Biochemist: The target is a peptidoglycan-binding domain-containing protein from Azospirillum, possibly just one domain of it: MWQPTSNPSPQPQAVVAPDGDDADRIRQIQAIVGVPQDGHYGPVTHAAVVSWQGAHFLRADGIVGPITAKAMGLR

The starting binder is a nanobody: QVQLQESGGGSVQAGGSLTLSCAASGYTGNILNMGWFRQAPGKENEGVAAIEVKINRTTYADSVKGRFTISRDNAKDTVYLRMNSLKPEDTAIYYCASIARGDNVYDVKEYWGQGTQVTVSS

Folding the sequences together gives this model.
């Protein structure tokens, strides 16, 4: 969800969420956003992360970067 | 495309209540969440409240918790913001906003209404 007063440049990201993270981290994300915790960051997880980010007034790109991770209480 | 139409703005005395409505129309099946932002004169826009459509989970800015309630009419693609115990600091243009999937499963689209004025007099 866009934050009209926010003025962040888009992050130069070439990839969807990093797949180098272990499946346990992906399952933690899935639990937070409310989808099955299968440890696989696919389109269903991406859409749920977008929804979560928008609802928390963050840039809703479907990527759990440092800002989103902090908001989720993850490292 | 999604179109968002706000209604319900107006003027009220401090301590009063108002309810805003936002009706979504068009291709609404891809909507992921809906919410409200506001902008007061000379201030940046700020998020107020949001609801995630699929799971009906609500989120509020700290400044409105306990006073504002967002809800959704499942049958009409409409969200409401009930604003109680209004303060002069709540004076702003209130915007309905929505995030939806685009044509690609990884595409994200944002939609905004035109805004509705809320004025709270002391």
């Amino acid at each position: 969800m866009w934050q009209p007063t926010s003025n962040p440049s888009p992050q130069p990201q070439a990839v969807v969420a990093p797949d180098g993270d272990d499946a346990d981290r992906i399952r933690q994300i899935q639990a937070i956003v409310g989808v099955p915790q299968d440890g696989h960051y696919g389109p269903v997880t991406h859409a749920a992360v977008v929804s979560w980010q928008g609802a928390h007034f963050l840039r809703a790109d479907g990527i759990v970067g440092p800002i989103t991770a902090k908001a989720m209480g993850l490292r | 495309q999604v179109q968002l139409q706000e209604s319900g703005g107006g003027s009220v005395q401090a301590g009063g209540s108002l309810t805003l409505s936002c009706a979504a129309s068009g291709y609404t099946g891809n909507i992921l969440n809906m919410g409200w932002f506001r902008q007061a004169p000379g201030k940046e826009n700020e998020g107020v409240a949001a609801i995630e459509v699929k799971i009906n989970r609500t989120t509020y800015a700290d400044s409105v918790k306990g006073r504002f309630t967002i809800s959704r009419d499942n049958a009409k693609d409409t969200v409401y913001l009930r604003m109680n115990s209004l303060k002069p600091e709540d004076t702003a243009i209130y915007y309905c906003a929505s995030i939806a999937r685009g044509d690609n499963v990884y595409d994200v689209k944002e939609y905004w209404g035109q805004g509705t004025q809320v004025t709270v007099s002391s």

Where do they meet?

Structural biologist: Mainly along the target's helical stretch from Pro43 to His56 and the loop after it. The binder's CDR3 covers the Pro43 end, CDR1 the middle and CDR2 the far end. Numbering is sequential along each chain, not an antibody scheme. Every structure and binding effect here, however plausible, is computed rather than measured.

Biochemist: Taking the starting binder as the baseline, is complex formation favoured or disfavoured by changing it with V105P and E110Y?

Structural biologist: Neither; predicted binding is about the same. In CDR3, proline rests on target Pro43 as valine does. Tyr110 packs against target Ala60 and hydrogen-bonds to its backbone, whereas the glutamate only grazes target Trp2. The extra contacts bring no clear gain, so the baseline stays.

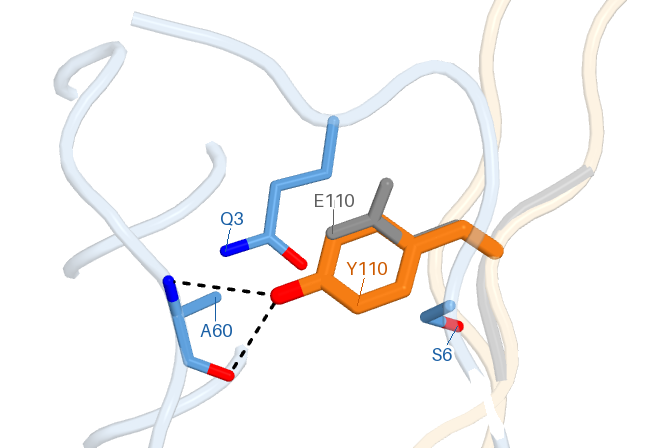
E110Y near target Gln3, Ser6 and Ala60, with the old binder laid onto the new pose, the old side chain gray, the new orange and target residues blue. Only one of the repeated predictions is pictured each time, with dashes for its possible hydrogen bonds; only those that persist from model to model count as bonds in the text.

Biochemist: How does a variant with L32I and Y106Q fare?

Structural biologist: Far worse, by prediction. Leu32 in CDR1 touches target Val50 and Ser51, with a backbone hydrogen bond to the latter; isoleucine keeps only the Ser51 packing. Tyr106 in CDR3 spans target Pro43 and His46, but glutamine reaches only His46. Either loss could matter.

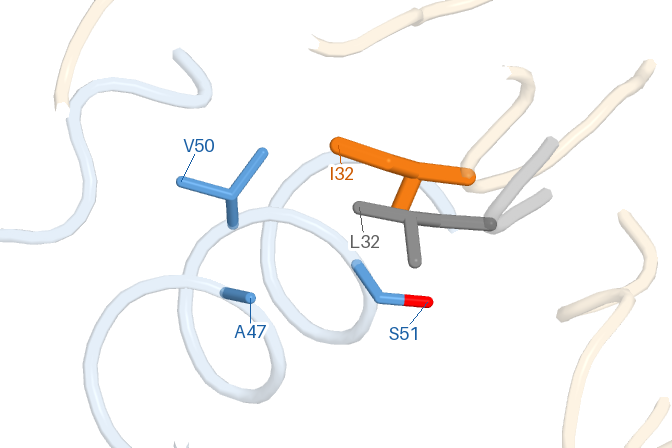
L32I beside target Ala47, Val50 and Ser51.

Biochemist: Would L32E with R57Y make the binder better or worse?

Structural biologist: Much worse in the model, with no reliable placement. Glutamate would bring charge beside the target's nonpolar Val50, and tyrosine replaces the CDR2 arginine that hydrogen-bonds to the backbone of target Ile32. Both are plausible causes.

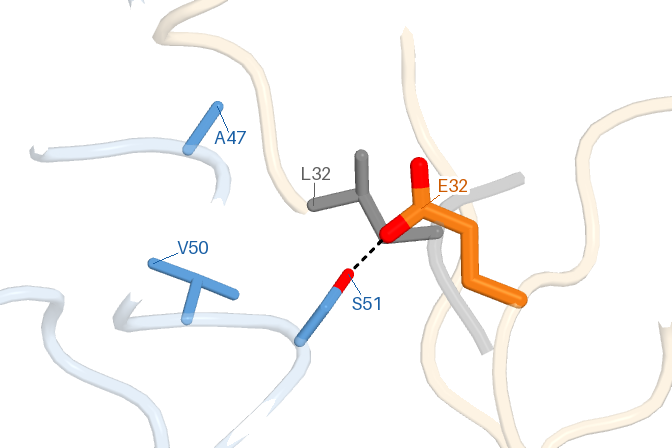
L32E with target Ala47, Val50 and Ser51.

Biochemist: True or false: I99L with Y106K favours binding.

Structural biologist: False; binding is predicted to weaken. Leucine at CDR3 position 99, like isoleucine, merely brushes target Val50, Gly54 and Ala60. Lys106 keeps target His46 but loses Pro43, perhaps for want of a flat ring to lay against the proline.

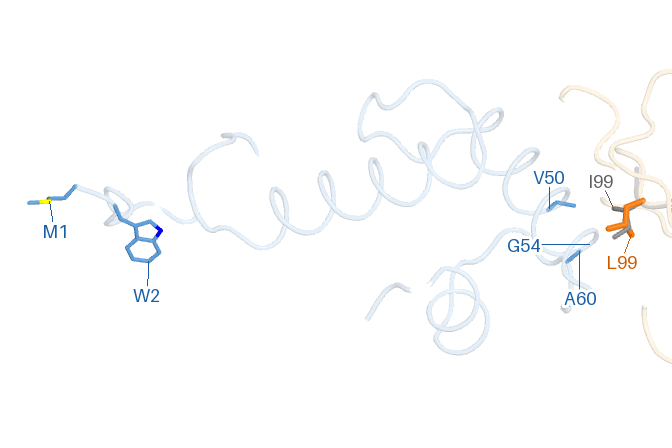
I99L among target Met1, Trp2, Val50, Gly54 and Ala60.

Biochemist: Would binding suffer with I55N and I99T?

Structural biologist: Yes, it is expected to. CDR2 position 55 hardly meets target Val33 either way, and the smaller Thr99 no longer grazes target Trp2 or Gly54. The pose shifts: binder Arg101 gains a hydrogen bond to target His46, but packing on target Trp2 and Ala55 is lost elsewhere.

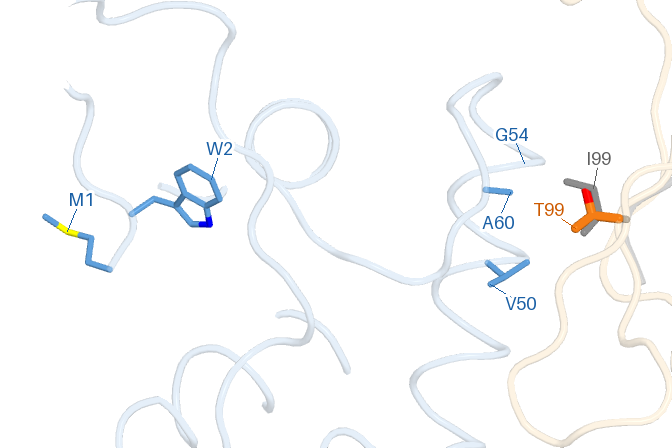
I99T near target Met1, Trp2, Val50, Gly54 and Ala60.

Biochemist: Do L32I and Y106L favour or disfavour the complex?

Structural biologist: They strongly disfavour it, as modelled. Ile32 again loses target Val50 and the Ser51 hydrogen bond, possibly because it branches closer to the backbone. Leu106 holds target His46 but misses Pro43, so hydrophobicity alone seems not to replace the ring.

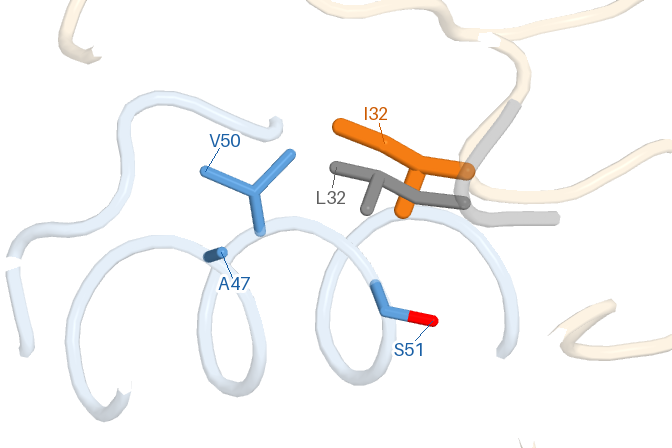
L32I next to target Ala47, Val50 and Ser51.

Biochemist: How does the binder fare with E52I, V108T and E110D?

Structural biologist: Its predicted binding is far worse, and its pose uncertain. Isoleucine cannot make the hydrogen bond from CDR2's Glu52 to target Ser51, Thr108 brings a hydroxyl where CDR3's valine meets target Val50, and Asp110 shortens a marginal residue. Their effects cannot be separated.

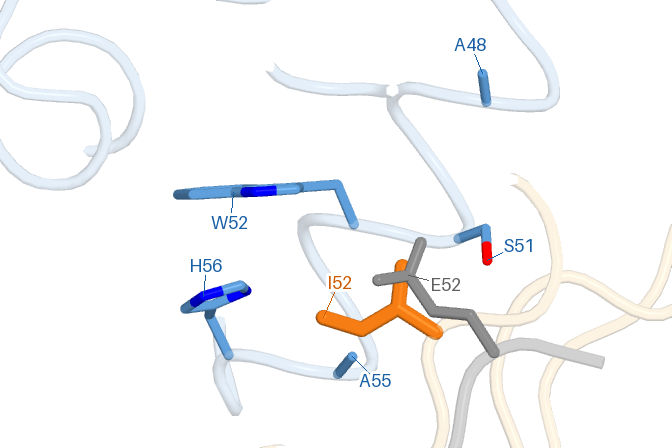
E52I near target Ser51, Trp52 and Ala55, with the variant laid onto the earlier design's pose.

Biochemist: Better or worse with R57K, V105T and Y106P?

Structural biologist: Much worse, the prediction says. Lys57 loses arginine's hydrogen bond to target Ile32, and Thr105 leaves target Pro43. Pro106 touches target Pro12 instead of Pro43 and His46. Binder Arg101 bonds to His46, but the hold at both ends of the site appears looser.

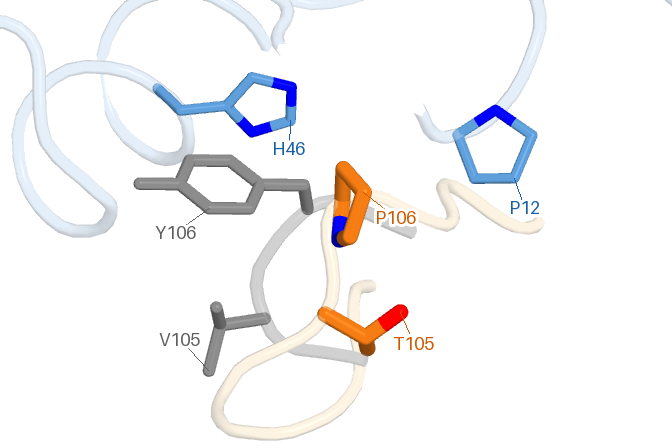
Y106P and V105T with target Pro12 and His46, the old binder laid onto the new pose.

Biochemist: True or false: G35F, A50G and I99Y together favour binding.

Structural biologist: True, according to the model. Phe35 in CDR1 packs against target Gly54 and Phe57, where glycine makes no lasting contact. Gly50 in CDR2 withdraws from target Ala55 and Phe57, perhaps making room. Tyr99 turns isoleucine's glancing contacts with target Val50, Gly54 and Ala60 into real packing; a target glycine, lacking a side chain, lets a ring lie close. The three share the credit and form the new baseline.

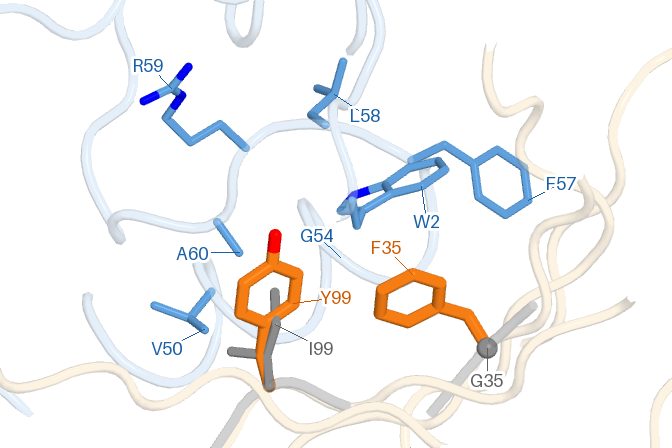
I99Y and G35F around target Val50, Gly54, Phe57 and Ala60.

Biochemist: Would binding suffer if that baseline took Y99E and V108F?

Structural biologist: Yes, severely in the prediction, which finds no dependable pose. Glu99 swaps a ring for a charge over a largely nonpolar patch, and Phe108 may be too bulky for valine's place against target Val50.

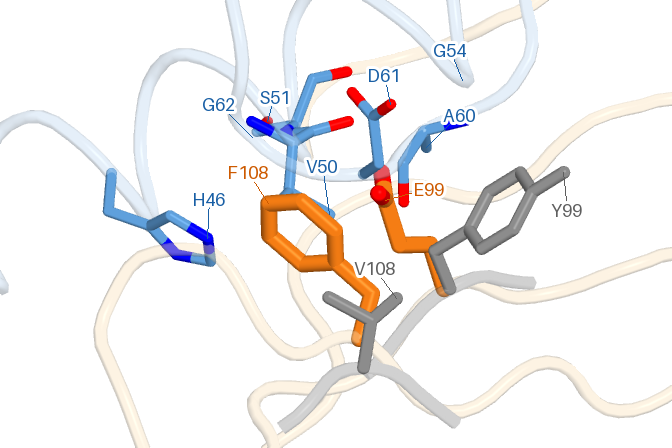
Y99E and V108F near target Val50, Gly54 and Ala60, with the variant laid onto the earlier design's pose.

Biochemist: Is complex formation favoured by T59G and Y99R?

Structural biologist: It is predicted to be strongly disfavoured, again without a settled pose. Glycine removes the CDR2 side chain that rests on target His56. Arginine, though long, probably suits the patch under Tyr99 poorly, being charged and flexible.

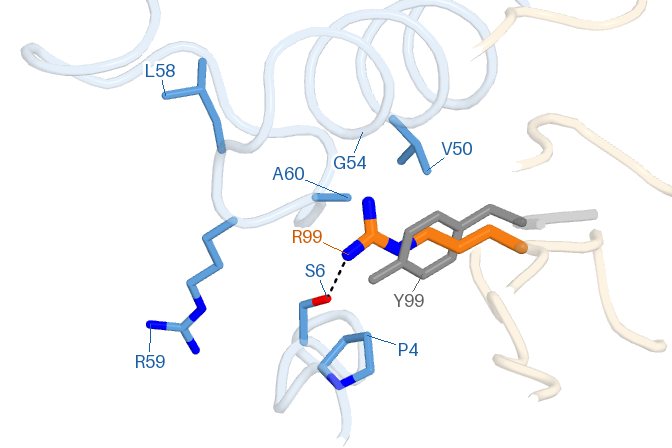
Y99R with target Val50, Gly54, Arg59 and Ala60.

Biochemist: How does a variant with F35S and I51M fare?

Structural biologist: It is predicted to fare better. Ser35 trades the ring's packing for a hydrogen bond to the backbone of target Gly54. Binder Asn33 moves its hydrogen bonding there too, from target Val50 and Ser51, while Glu52 loses its bond to Ser51. Binder Phe37 packs on target Phe57, and Tyr99 reaches target Arg59. Met51 in CDR2, like isoleucine, only skims target Ala55, so serine is the likelier cause, though untested alone. Both changes join the baseline.

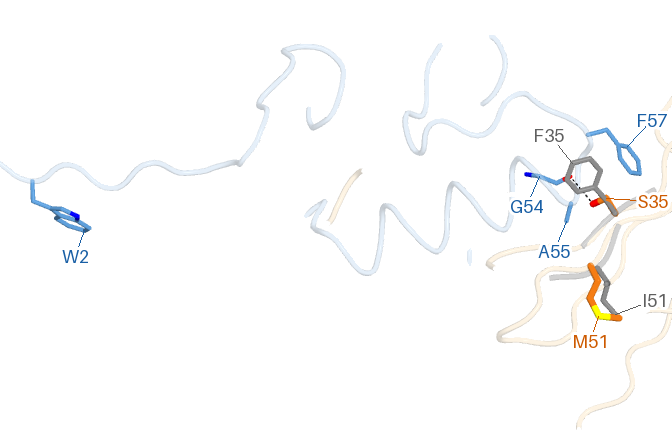
F35S and I51M near target Gly54, Ala55 and Phe57.

Biochemist: Would S35V with Y99F make it better or worse?

Structural biologist: Worse, as computed. Val35 packs on target Gly54 and Phe57 but cannot make serine's hydrogen bond, and binder Asn33 leaves Gly54. The baseline's Tyr99 hydrogen-bonds to the backbone of target Ala60; Phe99 loses that bond, along with target Val50 and Arg59. Both missing hydroxyls may count.

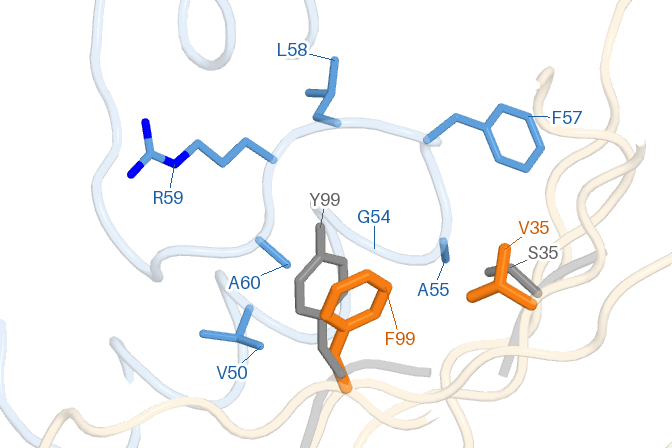
Y99F and S35V beside target Gly54, Phe57, Arg59 and Ala60.

Biochemist: True or false: N33G, S35G and Y99F favour binding.

Structural biologist: False; modelled binding weakens. The two CDR1 glycines give up both hydrogen bonds to target Gly54, and Phe99 again packs on target Gly54 and Ala60 without tyrosine's bond. That suggests the target's backbone here wants polar partners.

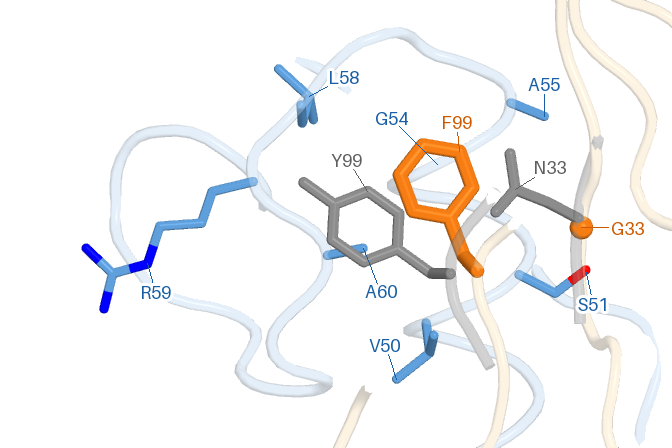
Y99F and N33G near target Ser51, Gly54 and Ala60.

Biochemist: Would E52F and V108Y hurt binding?

Structural biologist: Yes, the predicted loss is large and the pose unresolved. Glu52 fits against target Ser51 and Trp52, and Val108 against target Val50. Rings may crowd either spot.

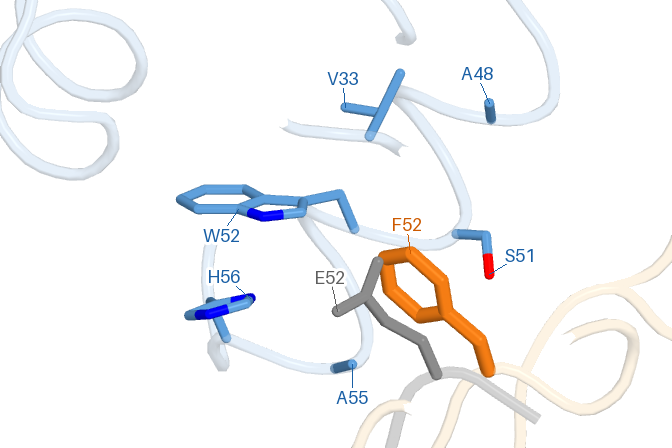
E52F with target Ser51, Trp52 and Ala55.

Biochemist: Do R57W and Y106W favour or disfavour the complex?

Structural biologist: They heavily disfavour it in the model, leaving no trustworthy pose. Trp57 removes the arginine that bonds to target Ile32. Trp106 stays aromatic but may be too broad for tyrosine's seat on target Pro43 and His46.

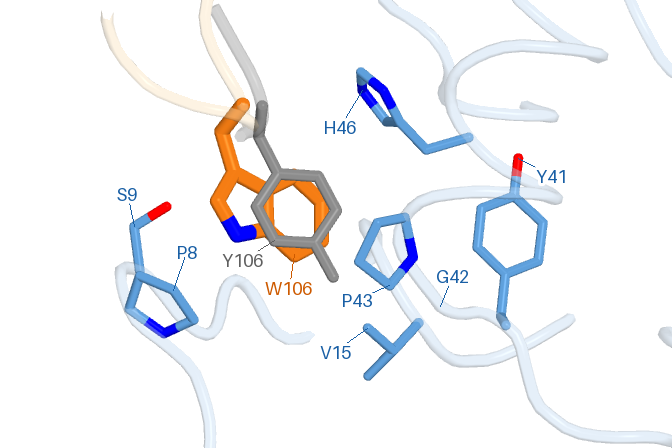
Y106W near target Pro43 and His46, with the variant laid onto the earlier design's pose.

Biochemist: How do G50A, Y99V and V108T fare together?

Structural biologist: Far worse, by prediction. Binder Ala50 regains target Ala55 and Phe57, and Thr108 keeps target Val50 while bonding to the target's Ala60 backbone. But Val99 retains only its Ala60 packing, and both CDR1 bonds to target Gly54 disappear. The gains apparently cannot cover those losses.

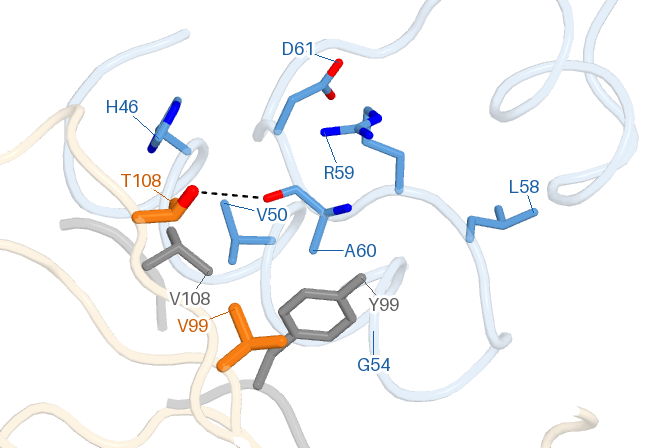
Y99V and V108T around target Val50, Gly54 and Ala60.

Biochemist: Better or worse with G50A, E52G and Y106S?

Structural biologist: Much worse is expected, with no convincing placement. Binder Ala50 adds only a methyl, while Gly52 removes the side chain against target Ser51 and Trp52, and Ser106 is probably too short to span target Pro43 and His46.

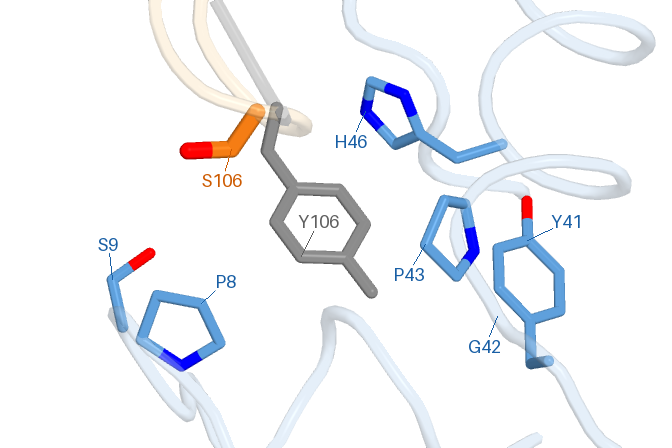
Y106S near target Pro43 and His46, with the variant laid onto the earlier design's pose.

Biochemist: True or false: E52R, Y99W and R101G favour binding.

Structural biologist: False; predicted binding falls sharply. Arg52 packs more widely than glutamate and hydrogen-bonds to target Ser51 and the backbones of Val33 and Ala48. Yet binder Arg57 loses target Ile32, Asn33 loses its bond to target Gly54, and Trp99 drops target Val50, Arg59 and the Ala60 bond. Gly101 removes only a faint touch on target Ala47. Enriching one position seemingly cannot offset disrupting others.

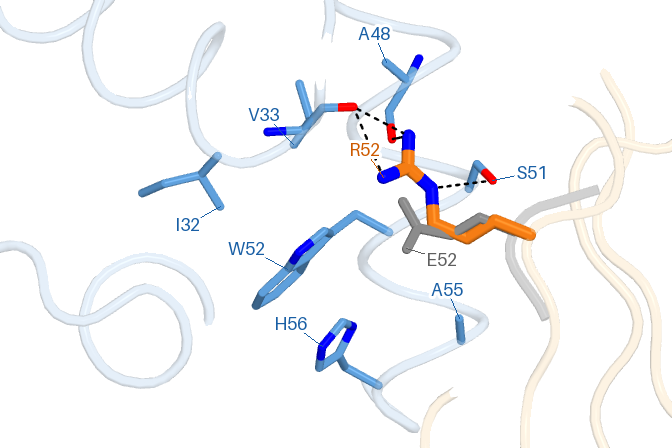
E52R among target Ile32, Val33, Ala48, Ser51 and Trp52.

Biochemist: Which design comes out best overall?

Structural biologist: The baseline carrying G35S, A50G, I51M and I99Y. It is predicted to bind far better than the start, with a confidently modelled interface: QVQLQESGGGSVQAGGSLTLSCAASGYTGNILNMSWFRQAPGKENEGVAGMEVKINRTTYADSVKGRFTISRDNAKDTVYLRMNSLKPEDTAIYYCASYARGDNVYDVKEYWGQGTQVTVSS

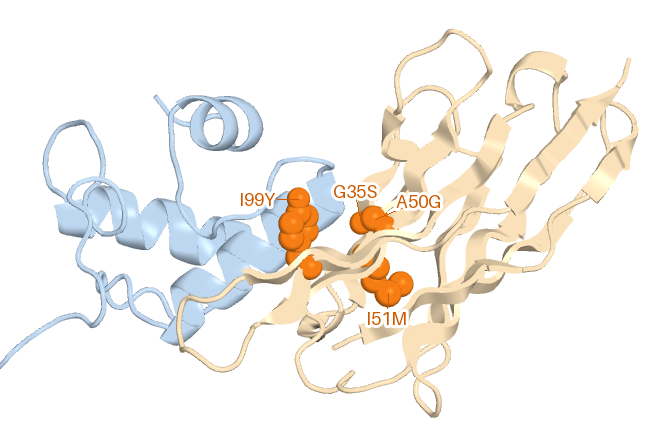
The final complex, target pale blue and binder pale orange, with side chains that differ from the start as orange spheres.

Biochemist: So what does this target want from a binder?

Structural biologist: Every step combines changes, so single positions are inferences. The predictions favour tyrosine at binder position 99, covering target Val50, Gly54 and Arg59 and bonding to Ala60's backbone. They favour small polar side chains, Asn33 and Ser35, at the target's Gly54 backbone, with Gly50 nearby in the binder.

Around that centre, they favour keeping Leu32 and the compact Val108 on target Val50, Tyr106 across target Pro43 and His46, Glu52 against target Ser51 and Trp52, Arg57 bonded to target Ile32, and Thr59 on target His56. Avoid charge at binder positions 32 and 99, rings at 52 and 108, replacing either key tyrosine even with another aromatic, and adding contacts at the cost of the Gly54 hydrogen bonds.